Q: The target is a glutaredoxin family protein from Bacillaceae, with the sequence MNKPILFTKRGCVPCSSLKRFLLTETELDYEEIDVDKEPQALEEYDIMSVPTVIIGDKRVTGFSPHEVMQLINEAK

The starting nanobody, numbered sequentially like the target, is QVQLQESGGGLVQAGGSLRLSCAASGNTSSIKSMGWYRQAPGKEREFVAAIYRLGFLDYADSVKGRFTISRDNAKNTVYLQMNSLKPEDTAVYYCASLTGKYWGQGTQVTVSS

Backbone model:
């Protein structure tokens, strides 16, 4: 499985909510990219908004626990 | 192993209500996070609602405000209260663990206009 990537930015409440969800409901080992620190990631990954979770060639944008769970389950 | 059994489906007029139950048996310690899904004939199975380990609730937009998911941990049972039912809610309703490993057999809900 390609390493999951979570895109976030500073002061993003839905980002914090998603990180809490991932910690409590999953065992997902992911890389976090703060787009304020690495703004080139927006263009490189075609990030339109945060939070965004990418696993392989699939992604979920926004705080959507059931879609994130589906993404994780499909990657297994 | 965990076994899931849905009940509470049936025929109801538009605007009516039904309460679905999903009883879990077996090694139920692994099933605190559960969801409801539905599938209408000729359509893909779609997410309806979930209740997570910490009690966080999640609903599809199409049912938000009309459906309520809840849990009785003492009975190892998850409920789906469905109010203001519409013909488009007609489907077989399944409960499942959020990992997708365990699925119930389904219960038919038919909403007539």

A: Nothing here is measured in a lab; every structure and every effect comes from computational prediction.

Q: What do the binder swaps L98T and K101E do?

A: Predicted binding is stronger, and this mutant becomes the template. In CDR3, Thr98 keeps the backbone hydrogen bond that Leu98 makes to the target's Asn73. Neither lysine nor glutamate at 101 touches the target steadily, so the contacts do not explain the gain.

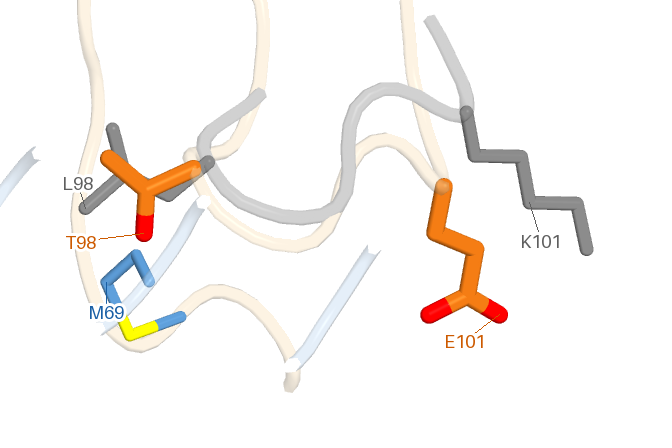
L98T and K101E near the target's Met69, with old side chains gray, new ones orange and target residues blue. In every panel, a dashed line is a polar contact in that particular model; the description keeps to bonds found in a majority of the models.

Q: What about K32N with L54E?

A: Predicted binding is essentially unchanged, so the template stays. In CDR1, Asn32 gives up the lysine's packing against target Glu25 and its salt bridge to Glu27. In CDR2, Glu54 keeps the leucine's contact with target Thr24 and backbone hydrogen bond to Glu25. The binder's Tyr52 and Phe56 gain contacts with target Met69 and Arg20, respectively, which may offset the losses.

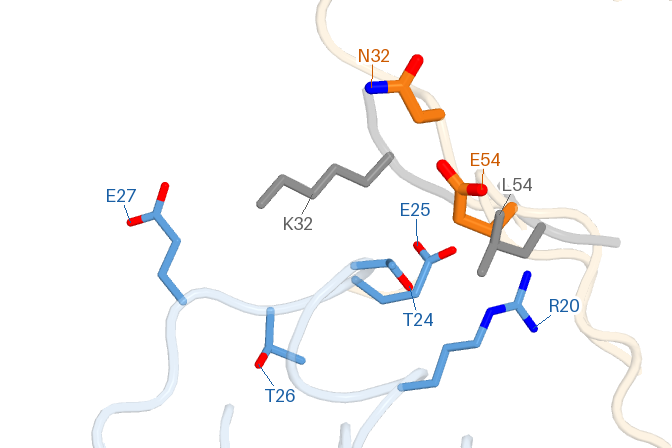
L54E and K32N with target Arg20, Thr24, Glu25 and Glu27.

Q: And Y52N with F56W?

A: The predicted effect is strongly negative. In the template's CDR2, Tyr52 lies against target Phe21, Glu25 and Pro65, and Phe56 against Phe21 and Phe63. The mutant has no reliable placement on the target. Asparagine may be too small and polar for this largely hydrophobic patch, or tryptophan too bulky.

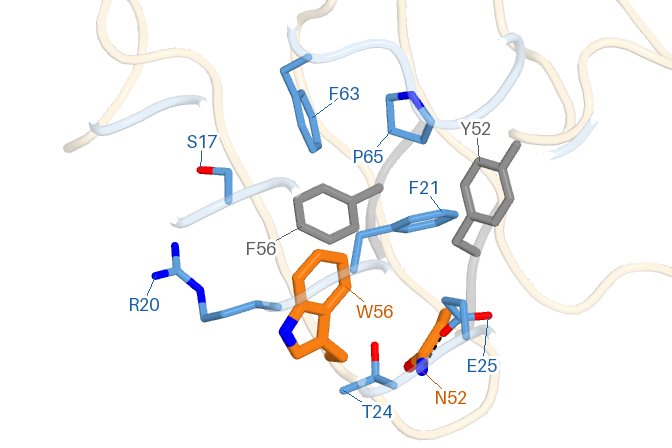
Y52N and F56W with target Phe21, Glu25, Phe63 and Pro65.

Q: How do I31V and F56I fare?

A: The calculation strongly favors them, and both enter the template. Position 31 in CDR1 makes no steady contact either way. Ile56 only grazes target Phe21 and Pro65, whereas the phenylalanine rests on Phe21 and Phe63, and the binder's Tyr52 now reaches target Met69. A smaller side chain at 56 may let Tyr52 settle better, though neither swap is tested alone.

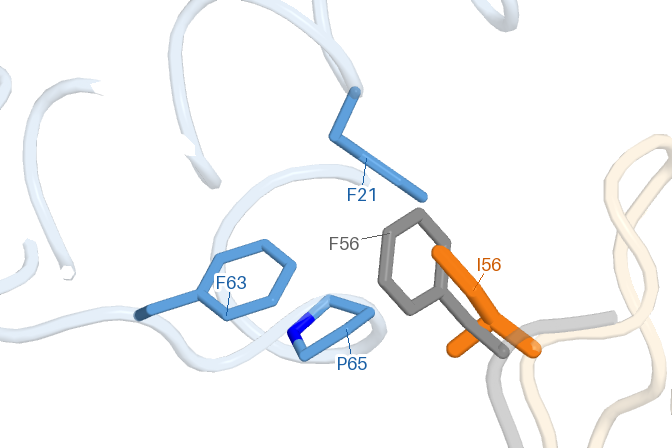
F56I with target Phe21, Phe63 and Pro65.

Q: What happens with T28I and L54R?

A: Predicted binding is much weaker. Position 28 in CDR1 has no lasting contact before or after. Leu54 lies against target Arg20 and Thr24; Arg54 keeps Thr24, loses Arg20 and gains a backbone hydrogen bond to Glu25. That modest change does not explain the drop or show which swap causes it.

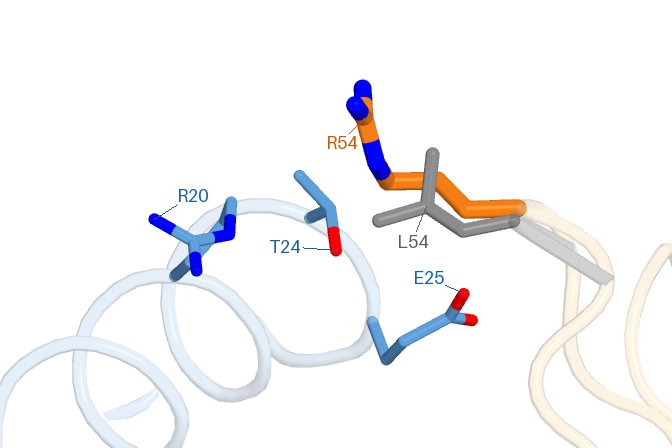
L54R with target Arg20, Thr24 and Glu25.

Q: What do S33A and G100P do?

A: This mutant badly underperforms in silico, with no dependable binding pose. Alanine lacks the hydroxyl with which Ser33, in CDR1, hydrogen-bonds to target Glu25. Gly100 only brushes target Asn73, but proline restricts the backbone and could reshape CDR3. Either change could be responsible.

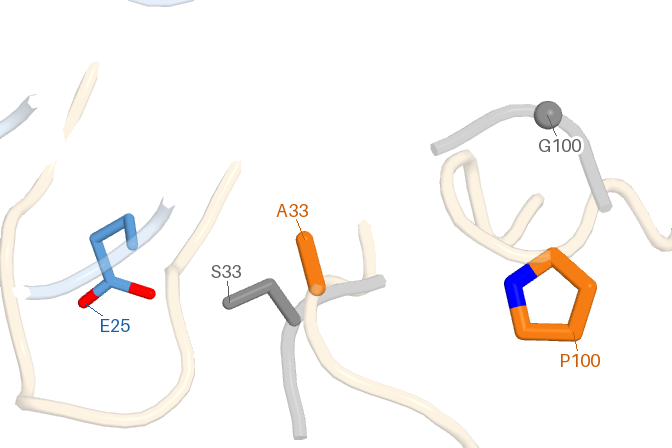
S33A and G100P with target Glu25.

Q: How about Y52M with D58V?

A: Predicted binding is sharply reduced. The template's Tyr52 spans target Phe21, Glu25, Pro65 and Met69, while Asp58, also in CDR2, packs against Pro65 and His66 and hydrogen-bonds to the histidine's side chain and backbone. The mutant's position is uncertain, plausibly because methionine lacks the flat ring and valine's side chain cannot form hydrogen bonds.

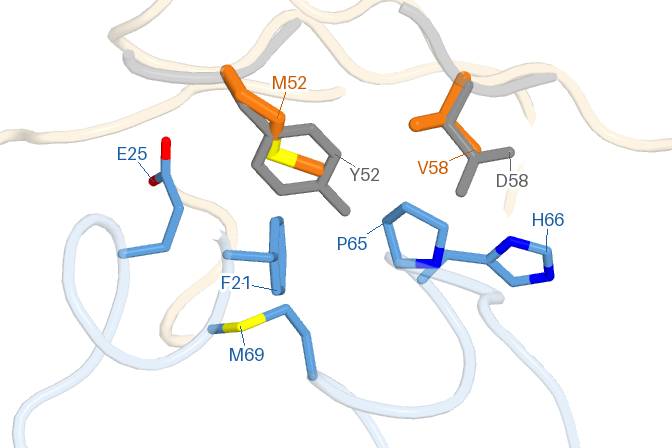
Y52M and D58V, overlaid on the template's pose, with target Phe21, Glu25, Pro65, His66 and Met69.

Q: And S33R with Y52G?

A: The calculation strongly disfavors the pair. Arg33 replaces the serine's hydrogen bond with a salt bridge to target Glu25 and leans on Phe21, but Gly52 retains only a faint touch on Glu25. The binder shifts: its Ile56 meets target Arg20 and Phe21, while its Arg53 and Thr98 lose their backbone hydrogen bonds to Glu25 and Asn73. The salt bridge apparently cannot make up for the missing ring and those bonds.

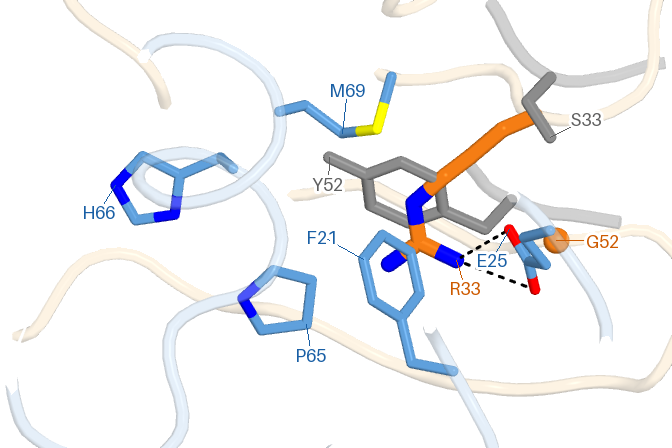
Y52G and S33R with target Phe21, Glu25, Pro65, His66 and Met69.

Q: What comes of R53S and T98Y?

A: They have a large negative predicted effect. In CDR2, Ser53 keeps the backbone hydrogen bond to target Glu25 and adds one from its side chain, but loses the arginine's packing there and its bond to the Thr24 backbone. Tyr98 trades the bond to target Asn73 for contact with Glu25 and Met69. The binder's Ile56 gains Phe21, but Tyr52 loses Met69, so the new ring may be competing for that surface.

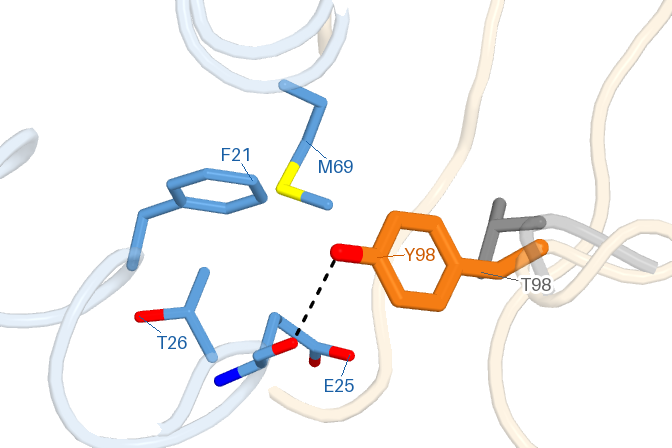
T98Y, with the old binder overlaid on the new pose, near target Phe21, Glu25, Thr26 and Met69.

Q: What about T98S and T99I?

A: Predicted binding is far weaker. Ser98 loses the backbone hydrogen bond to target Asn73, and Ile99 presses on Met69, which the threonine only skims. The binder also loses Ser33's bond to Glu25 and Tyr52's contact with Met69. Here too, added CDR3 bulk against Met69 may displace more useful contacts, although Ser98 could contribute.

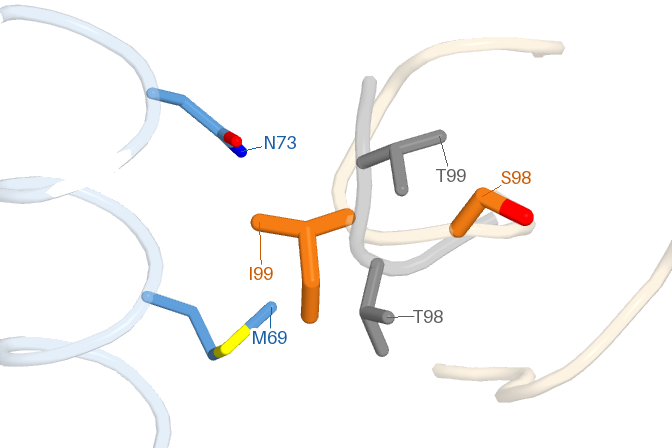
T99I and T98S, with the old binder overlaid on the new pose, near target Met69 and Asn73.

Q: How does S33L with Y52F compare?

A: It falls far below the template in silico. Phe52 covers the same target residues as tyrosine, whereas Leu33 hardly reaches Glu25 and cannot supply the serine's hydrogen bond. That points toward position 33, since a carboxylate is better served by a hydroxyl than by a hydrocarbon, but the tyrosine's hydroxyl disappears too and may matter.

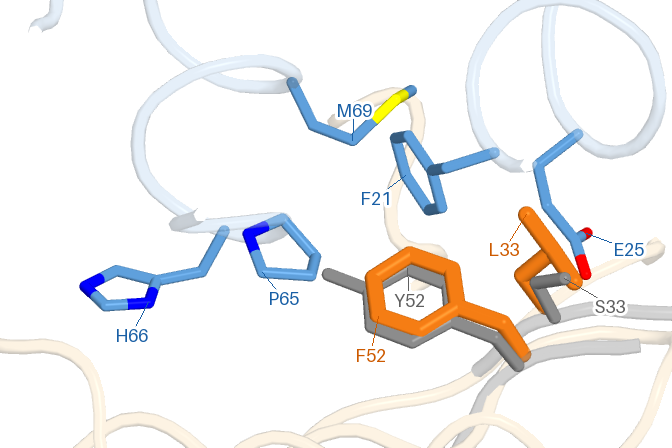
Y52F and S33L with target Phe21, Glu25, Pro65, His66 and Met69.

Q: And Y52R with G100T?

A: The predicted effect is strongly negative, and no trustworthy pose emerges. A flexible, charged arginine probably substitutes poorly for the ring lying across target Phe21, Pro65 and Met69, even with Glu25 nearby. Thr100 replaces a glycine that scarcely meets target Asn73, and its share of the loss is unknown.

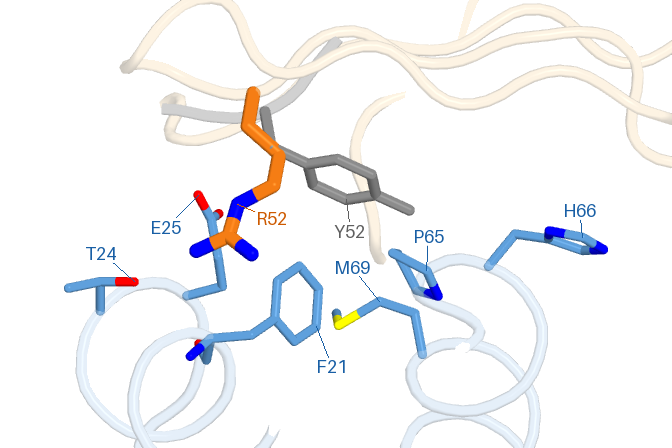
Y52R, overlaid on the template's pose, with target Phe21, Glu25, Pro65 and Met69.

Q: What does K32Y do?

A: Predicted binding is improved, and Tyr32 joins the template. This lone swap earns the credit, yet neither the current template's Lys32 nor the tyrosine holds a steady target contact. An indirect effect on the shape of CDR1 is possible, but the contacts offer no explanation.

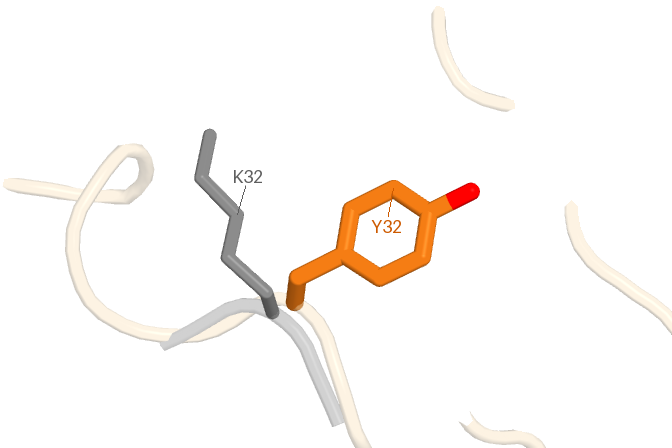
K32Y, with no target residue close enough to draw.

Q: What does I56Y do?

A: It is heavily disfavored by the calculation. Ile56 lightly touches target Phe21, Phe63 and Pro65, while tyrosine packs against both phenylalanines. Meanwhile the binder's Arg53 loses its packing on Glu25, and Asp58 loses its contact with Pro65 and its bond to the His66 side chain. A ring at 56 seems to gain contact at its neighbors' expense, consistent with the improvement when F56I arrives with I31V.

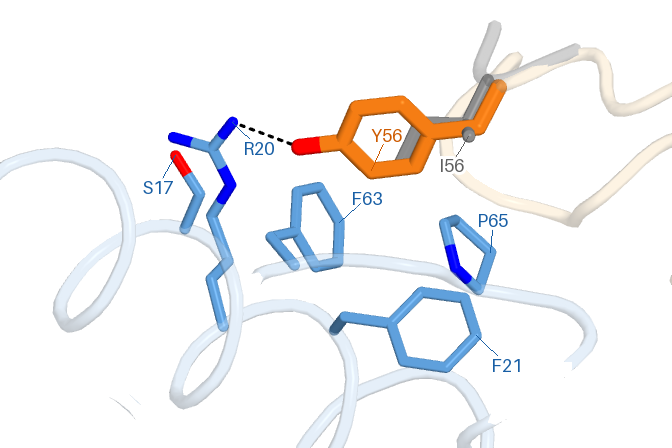
I56Y with target Phe21, Phe63 and Pro65.

Q: What about Y52R with D58E?

A: Predicted binding is greatly reduced, and the binder cannot be placed with confidence. Glutamate keeps Asp58's charge, but its extra length may spoil the hydrogen bonds to target His66. Arg52 again removes the ring from the hydrophobic patch. Its presence in both this mutant and the one with G100T makes it the likelier cause, without proving it.

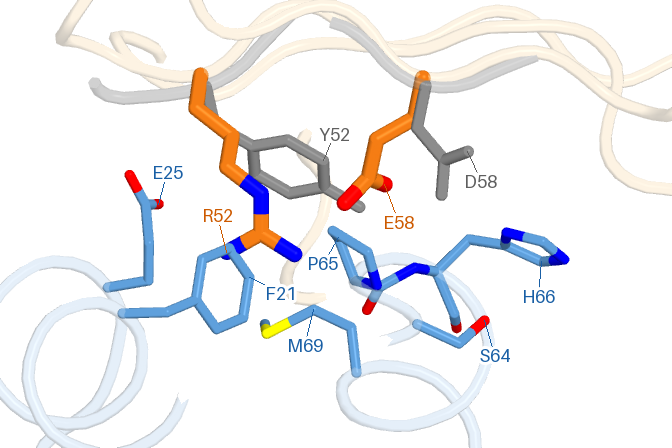
Y52R and D58E, overlaid on the template's pose, with target Phe21, Glu25, Pro65 and His66.

Q: How do L54R and G100E fare?

A: They outperform the template in silico, and both are kept. Arg54 lies against target Arg20 as the leucine does, despite the like charges, and Glu100 just grazes Asn73, as glycine does. The binder's Ile56 settles on Pro65, while Asp58 loses its packing and side-chain bond with His66. These contacts do not explain the gain. Since L54R also appears in the much poorer mutant with T28I, its partner or the surrounding sequence evidently matters.

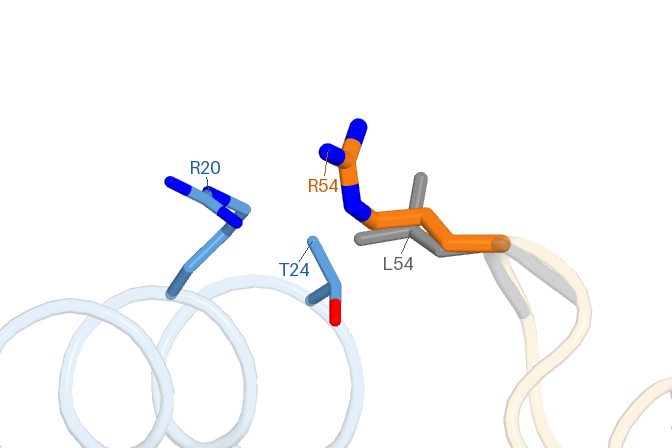
L54R with target Arg20 and Thr24.

Q: Which design is best overall?

A: That mutant, which carries I31V, K32Y, L54R, F56I, L98T, G100E and K101E. Its modelled interface is confident, and its predicted binding is much stronger than the starting nanobody's.

Its sequence is QVQLQESGGGLVQAGGSLRLSCAASGNTSSVYSMGWYRQAPGKEREFVAAIYRRGILDYADSVKGRFTISRDNAKNTVYLQMNSLKPEDTAVYYCASTTEEYWGQGTQVTVSS

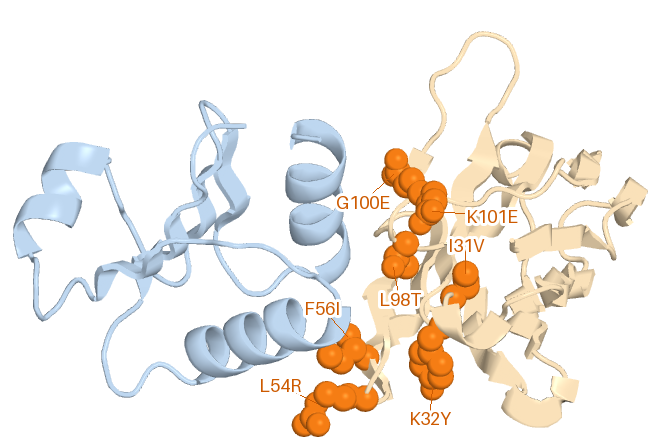
The final complex, with the target pale blue, the binder pale orange and side chains that differ from the start as orange spheres.

Q: What does this target want from a binder?

A: The predictions favor a CDR2-led interface, with tyrosine at 52 across target Phe21, Glu25, Pro65 and Met69. Target Glu25 also takes hydrogen bonds from the binder's small, polar Ser33 and the backbone of Arg53. Toward target His66, the binder offers framework Phe47 for packing and the short, acidic Asp58 for a bond to the histidine's backbone. Thr98 holds target Asn73 through a backbone bond. Every mutant that replaces Ser33, Tyr52, Arg53, Asp58 or Thr98 does much worse in silico, though always with two swaps at once.

At binder position 56, the calculation prefers compact, hydrophobic isoleucine to tyrosine. It also favors tyrosine at 32, without a direct contact, while position 54 can accommodate leucine, glutamate or arginine in a suitable context. The predictions argue against a ring at 56, CDR3 bulk aimed at target Met69, and new contacts that come at the cost of Tyr52's packing or the hydrogen bonds around it.